Designing a minibinder against the response regulator SaeR

The starting design is a 71-residue helical minibinder with no reliably predicted way of sitting on its target, the response regulator SaeR from Thiotrichaceae. All structures and binding outcomes here are computational estimates, and none has been measured.

Target sequence: MERQYRLLIIDDEDAILDPYQAFFRKRKFHVDTAHNGKEGLEKLHQDEFDVAIVDIAMPVMDGISMIRAAREAGIDTDFILLTGHGGEKEAVEALNLHVEAWFYKHEIELPELLEKVQEFAEGMPLDEVRRVLSVIPEGEPV

Starting binder: SREEVRELVKGSPFKLRVYLAFANMYRQGKSEHDLFNFKKNIKKHLDLSKQELKDLEEVYDFAVDEFFKNQ

Modelled complex:
């Protein structure tokens, strides 16, 4: 039984949410959605997610403001930003907020996005975490 | 400074391990974002006590300030 990754998709457009949700659910993700940054932030507080896909350009609370609030609350979720246009200022802010990746909506295909989501959700294996934490690698005499 | 590091990790093998891991990552050329991700993976995979969670965040903040913000 494969480990089920938990994904949050935050976008104010159902034309994005509906096909993205269907695509990832078919691939065995636990998928939740939100229509704006406020709803997204509430869900990040209530549940644990491995990755969140976040639209930047939302009219009520933009994606950067939501991510900033999440980081201030100690939420470590891996964020992937999607943007429709521009975004150099937002890209700089995203780096300071430890966003994993940033893509233009019209340039990234769902299979490529899947690969990135899986990469970030999978993260570092437990044995590697333990090894990096040890200043004495496994198998050294003590 | 080295005295600040000693005071930070004093009496805590966990803090020392975490600090040394961050320092080694920095010496290998890892970015601030890499340290953030490692902290996240520690929390994701290890059953840390509430105290260890607080200690992890304290050491992380110190390391980031020491390595990337003391210019």
């Amino acid at each position: 039984m494969e480990r089920q990754y938990r994904l949050l998709i935050i976008d104010d457009e159902d034309a994005i949410l509906d096909p993205y949700q269907a695509f990832f659910r078919k691939r065995k993700f636990h998928v939740d959605t939100a229509h704006n940054g406020k709803e997204g932030l509430e869900k990040l507080h209530q549940d644990e997610f491995d990755v969140a896909i976040v639209d930047i350009a939302m009219p009520v609370m933009d994606g950067i403001s939501m991510i900033r609030a999440a980081r201030e609350a100690g939420i470590d979720t891996d964020f992937i930003l999607l943007t429709g246009h521009g975004g150099e200022k937002e890209a700089v802010e995203a780096l300071n907020l430890h966003v994993e990746a940033w893509f233009y909506k019209h340039e990234i295909e769902l299979p490529e996005l899947l690969e990135k989501v899986q990469e970030f959700a999978e993260g570092m294996p437990l044995d590697e975490v333990r090894r990096v934490l040890s200043v004495i690698p496994e198998g050294e005499p003590v | 400074s080295r005295e600040e590091v000693r005071e930070l990790v004093k009496g805590s093998p966990f803090k020392l391990r975490v600090y040394l891991a961050f320092a080694n990552m920095y010496r290998q050329g890892k970015s601030e974002h890499d340290l953030f991700n490692f902290k996240k993976n520690i929390k994701k995979h290890l059953d840390l006590s509430k105290q260890e969670l607080k200690d992890l965040e304290e050491v992380y903040d110190f390391a980031v300030d020491e390595f990337f913000k003391n210019q």

Each candidate is built on the incumbent, the best design so far. Residues belong to the binder unless marked as the target's.

1. Phe36 to Ile and Phe38 to Tyr change two helix 3 residues with no assignable contacts. This variant is predicted to bind worse, so the starting design stays. It also fails to dock convincingly, leaving no contacts to explain the drop.

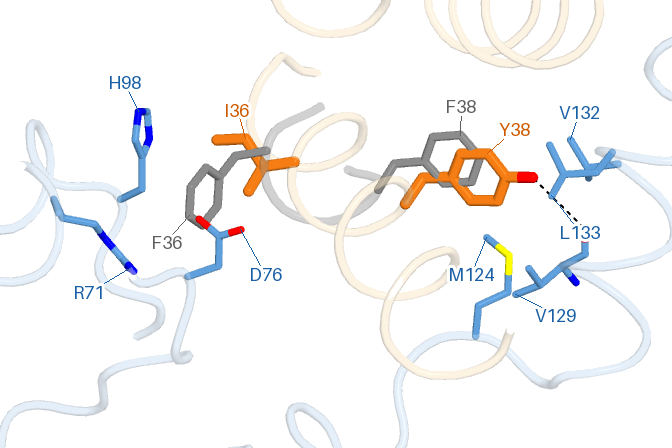
Phe36 to Ile and Phe38 to Tyr (old side chains gray, new orange), with target Arg71, His98 and Met124 in blue. In every panel, a dashed line is a polar contact in that particular model; the description keeps to bonds found in a majority of the models.

2. Leu20 to Tyr alters helix 2, again with no known partner. Predicted binding resembles that of the incumbent, which is kept. The larger aromatic ring leaves the placement just as uncertain.

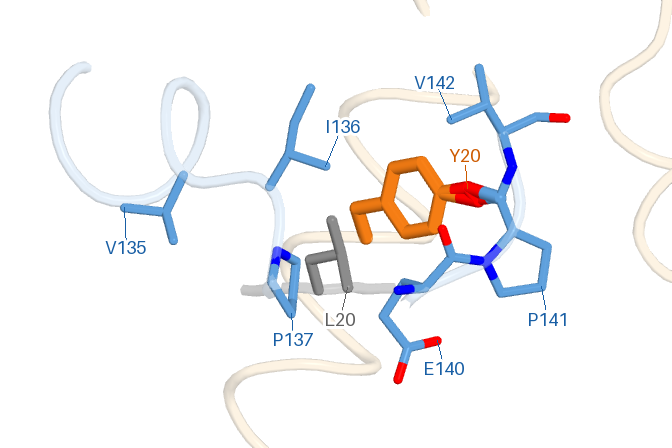
Leu20 to Tyr, with target Val135, Ile136 and Pro137.

3. His45 to Lys replaces a helix 3 residue that has no defined contacts. The mutation stabilizes the modelled complex and is carried forward. The binder now docks: Lys45 forms a salt bridge with target Glu122, hydrogen-bonds to the backbone of target Glu122 and Met124, and lies against target Leu126 and Val129. Lysine's reach and positive charge probably supply an anchor that outweighs repulsion from nearby target Arg3.

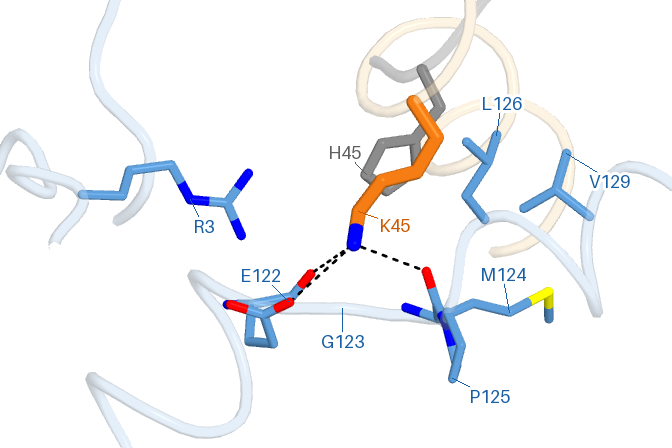
His45 to Lys, with target Arg3, Glu122 and Met124.

4. Arg17 to Gln and Leu20 to Asn change helix 2 residues resting on target Leu133 and Pro137, respectively. The pair makes the binder stickier in the prediction, and both are kept. Those contacts persist, Gln17 adds a hydrogen bond to the backbone of target Leu133, and Asn24 now meets target Val135. The added bond may help, though neither mutation is tested alone.

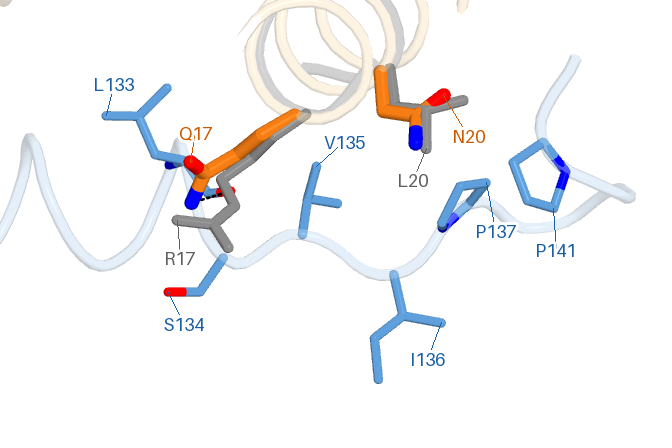
Arg17 to Gln and Leu20 to Asn, with target Leu133, Val135 and Pro137.

5. Lys43 to Leu replaces a helix 3 salt bridge partner of target Asp76, while Tyr60 to Glu changes a helix 4 residue grazing target His98. The variant is expected to bind worse and is dropped. Leu43 only brushes the aspartate, Glu60 has no lasting contact, and Gln17 and Lys44 lose some of their hold. Losing the charge pair is a plausible cause.

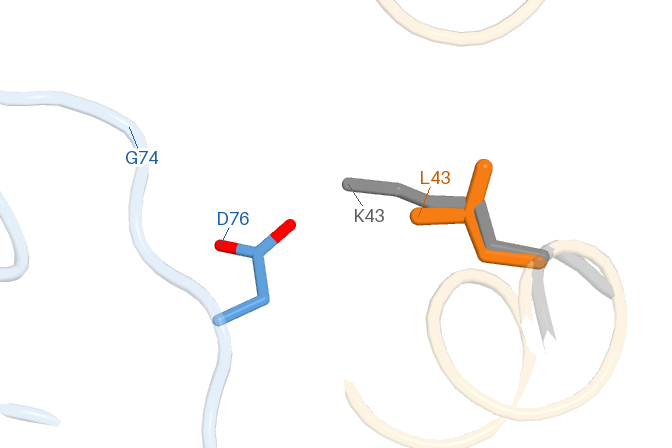
Lys43 to Leu, with target Gly74 and Asp76.

6. This candidate combines Gln17 to Trp, Asn20 to Met, Phe36 to Arg and Lys44 to Leu. The first two sites touch target Leu133 and Pro137, and Phe36 lies against target Arg71, Asp76 and His98. Lys44 pairs with target Asp78 and bonds to the backbone of target Phe120 and Ala121. Predicted binding trails the incumbent's badly, so none is kept. No dependable docking remains, perhaps because several polar anchors vanish together.

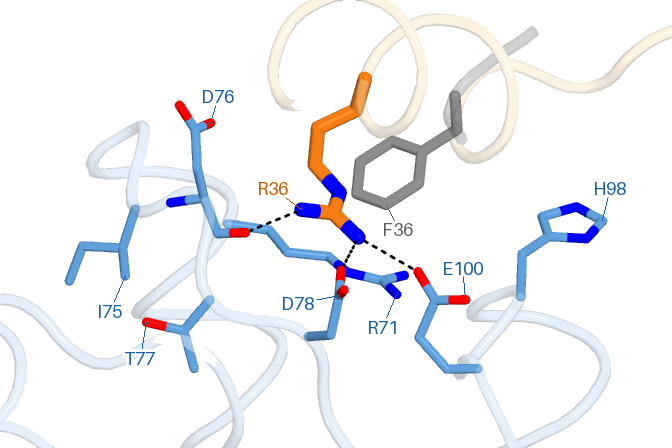
Phe36 to Arg, with target Arg71, Asp76 and His98.

7. Ala21 to Leu enlarges a helix 2 residue nestled against target Val132 and Leu133. It strongly destabilizes the modelled complex and is discarded. Leu21 meets target Ile136 instead. Asn20 trades packing for backbone hydrogen bonds, Asn24 leaves target Val135, and Phe38 leaves target Leu133. The site seems too tight for leucine, forcing the surrounding interface to shift.

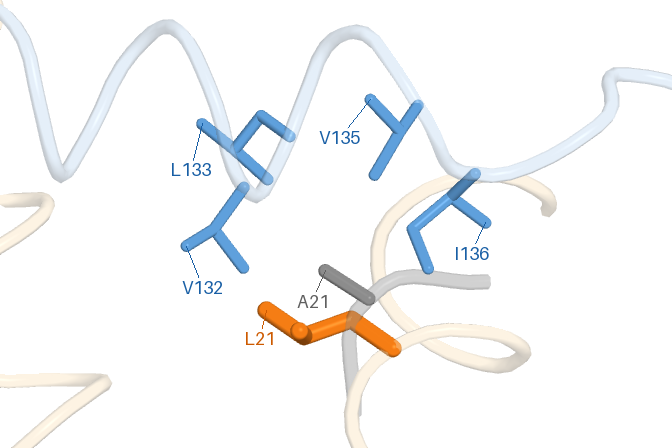
Ala21 to Leu, with target Val132, Leu133 and Ile136.

8. Leu16 to Phe, Phe36 to Tyr, Lys44 to Val and Lys45 to Glu come together. Leu16 skims target Pro141, Phe36 covers the patch around target His98, and the lysines grip the target backbone between Phe120 and Met124. The binder is computed to be far less sticky, and the incumbent stands. Its placement becomes uncertain. Glutamate facing target Glu122 is a likely contributor, though the other mutations may share the blame.

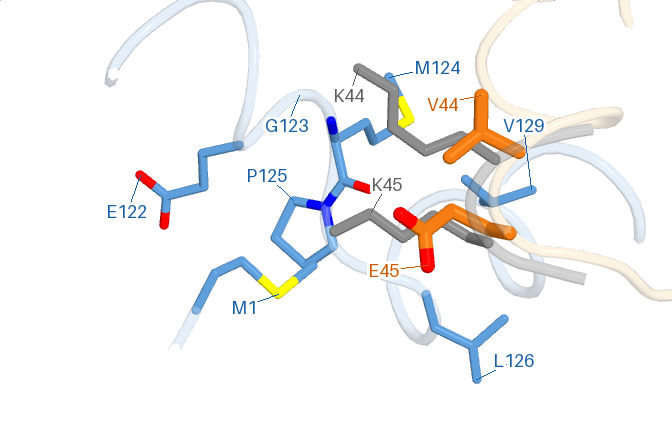
Lys44 to Val and Lys45 to Glu, with target Glu122 and Met124.

9. The mutations are Val9 to Ala, Phe36 to Trp, Phe38 to Met and Asp61 to Lys. Val9 (helix 1) and Asp61 (helix 4) lack steady contacts, Phe36 sits by target His98, and Phe38 touches target Met124, Val129, Val132 and Leu133. This variant is predicted to bind better and becomes the incumbent. Trp36 retains target Arg71, Asp76 and His98, Met38 retains only target Met124 and Val132, and Lys44 loses its salt bridge. The broader indole may cover its patch better, but the contacts do not clearly explain the gain.

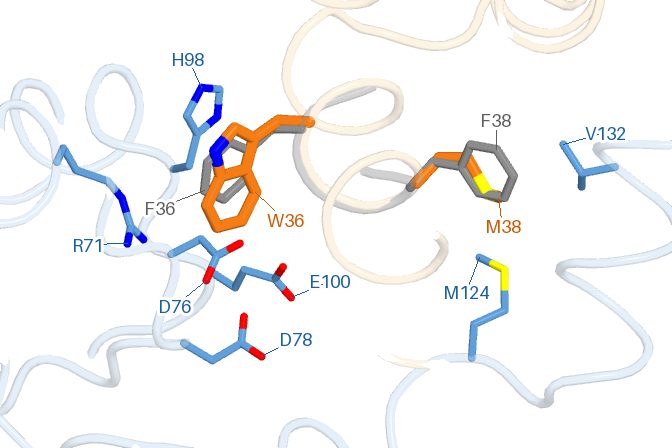
Phe36 to Trp and Phe38 to Met, with target Arg71, His98 and Met124.

10. Gln17 to Ala shortens the residue bonded to target Leu133, and Leu46 to Glu changes a loop residue lying on target Val129. Modelled binding falls behind the incumbent's, so both are dropped. Glu46 gains a salt bridge with target Arg130, while Ala17 hardly reaches target Leu133. The new charge pair apparently cannot repay the lost packing and hydrogen bond.

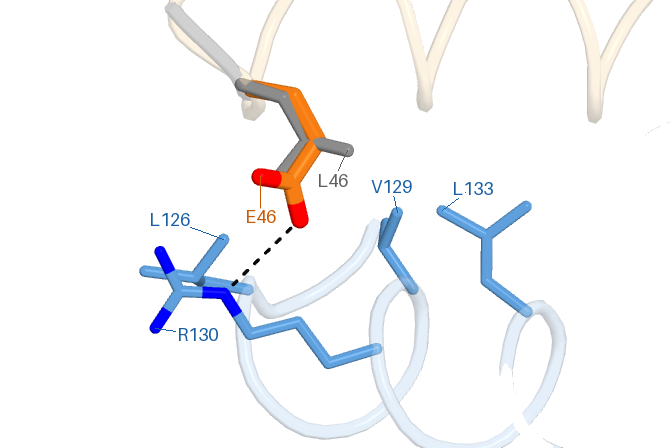
Leu46 to Glu, with target Val129 and Arg130.

11. Ala21 to Lys joins Asn37 to Asp, Ile42 to Phe and Lys45 to Glu. Ala21 and Ile42 contact target Leu133, Asn37 grazes target Glu100, and Lys45 bonds to target Glu122 and Met124. The computed complex is greatly destabilized, and the candidate is set aside. It has no settled position, plausibly because extra bulk crowds the hydrophobic patch while new acids face target glutamates.

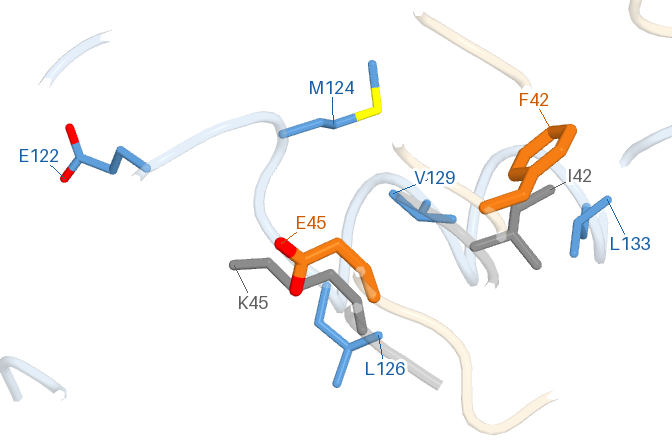
Ile42 to Phe and Lys45 to Glu, with target Glu122 and Leu133.

12. Gln17 to Met and Ile42 to Ala alter two partners of target Leu133, while Lys40 to Leu replaces a helix 3 residue paired with target Asp78 and Glu100. The binder comes out much less sticky in the prediction, so nothing is kept. Met17 packs without the hydrogen bond, Leu40 touches only target Asp76, and Ala42 makes marginal contact. Lost charge pairing and thinner packing probably both matter.

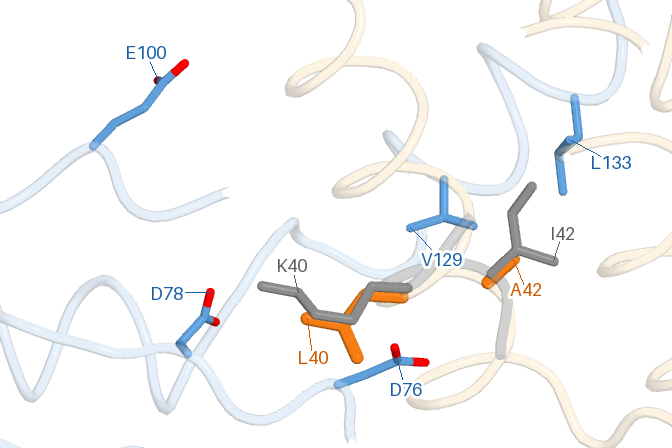
Lys40 to Leu and Ile42 to Ala, with target Asp78, Glu100 and Leu133.

13. This candidate carries Ala21 to Val, Arg27 to Asn, Ile42 to Ala and Leu46 to Tyr. Arg27 has no steady partner, whereas the others cover target Val129, Val132 and Leu133. It is expected to bind far worse and is dropped. No reliable docking emerges, suggesting that this hydrophobic surface tolerates little reshaping of its partners.

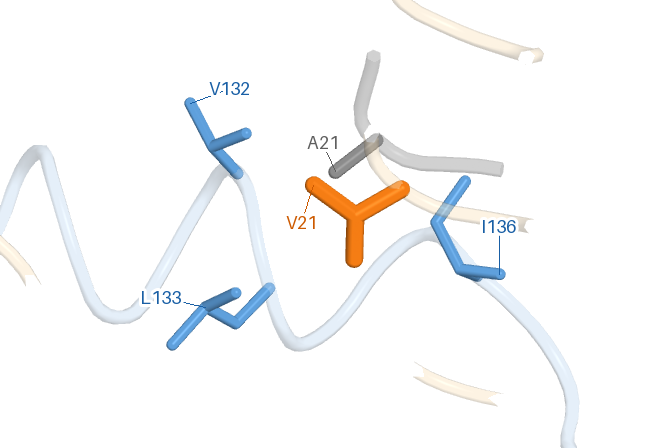
Ala21 to Val, with target Val132 and Leu133.

14. Ala21 to Lys and Leu46 to Ala change the residue against target Val132 and Leu133 and the one against target Val129. Predicted binding falls far short of the incumbent's, and neither is retained. Lys21 keeps only target Val132, Ala46 makes glancing contacts, and helix 1 picks up target Glu140 and Pro141. As with leucine, bulk at position 21 may displace the binder.

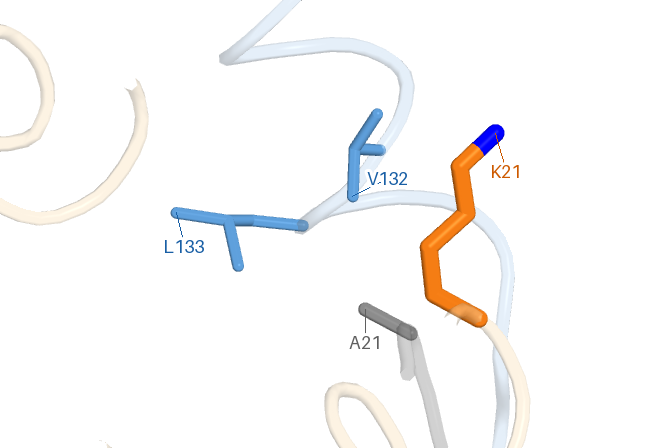
Ala21 to Lys, with target Val132 and Leu133.

15. Glu4 to Lys in helix 1 accompanies Leu56 to Ala and Lys69 to Tyr in helix 4, all at sites without steady target contact. Together they stabilize the modelled complex and are carried forward. The new residues also stay off the target, but Lys39 gains a salt bridge with target Asp76, while the like-charged Glu57 also comes near that aspartate. Any benefit is probably indirect, through overall charge or helix packing.

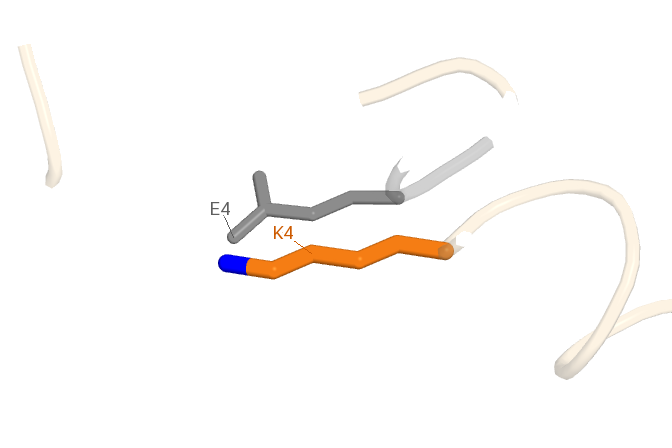
Glu4 to Lys, with no target residue near enough to draw.

16. Gln17 to His, Ala21 to Lys and Leu46 to Met change residues that together hold target Val129, Val132 and Leu133. They leave the binder far less sticky by computation, so the incumbent stays. His17 moves to target Ile136, Lys21 keeps only target Val132, and Lys45 loses its salt bridge, although Met46 contacts target Val129 and Leu133. Crowding at position 21 is again a reasonable suspect.

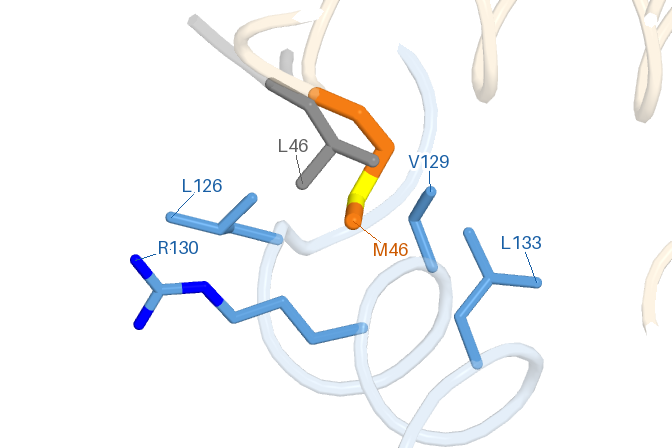
Leu46 to Met, with target Val129 and Leu133.

The best design overall is candidate 15, which accumulates the mutations of candidates 3, 4, 9 and 15. It has a confidently modelled interface and is predicted to bind far better than the start.

Final binder: SREKVRELAKGSPFKLQVYNAFANMYRQGKSEHDLWNMKKNIKKKLDLSKQELKDAEEVYKFAVDEFFYNQ

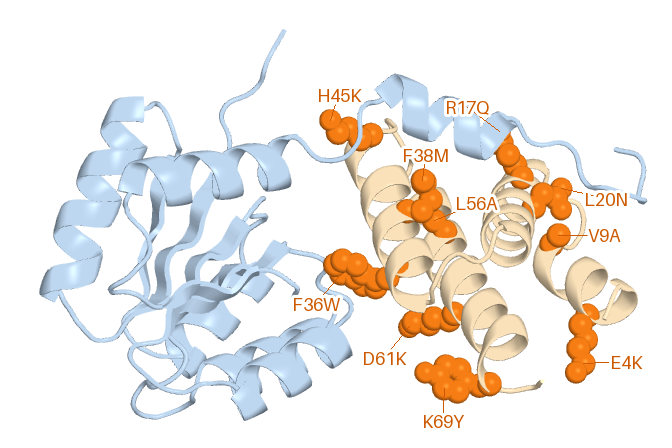
The final complex, with the target pale blue, the binder pale orange and side chains that differ from the start as orange spheres.

For this target, the predictions favor a lysine-rich helix 3 facing acidic residues and exposed backbone. Lys45, against target Glu122, has the clearest support. Lys39 and Lys43 pair with target Asp76, Lys40 pairs with target Asp78, and Lys44 bonds to the backbone of target Phe120 and Ala121.

They also favor a close hydrophobic fit over target Met124, Val129, Val132 and Leu133, supplied by a small Ala21 and medium-sized Met38, Ile42 and Leu46. A hydrogen-bonding Gln17 and an aromatic Trp36 complete the main contacts, though both arrive with other mutations. Above all, the predictions argue against enlarging Ala21. On the evidence of combined mutations, they also disfavor an acid at position 45, aliphatic replacements for the interface lysines, and trimming Ile42 or Leu46 to alanine.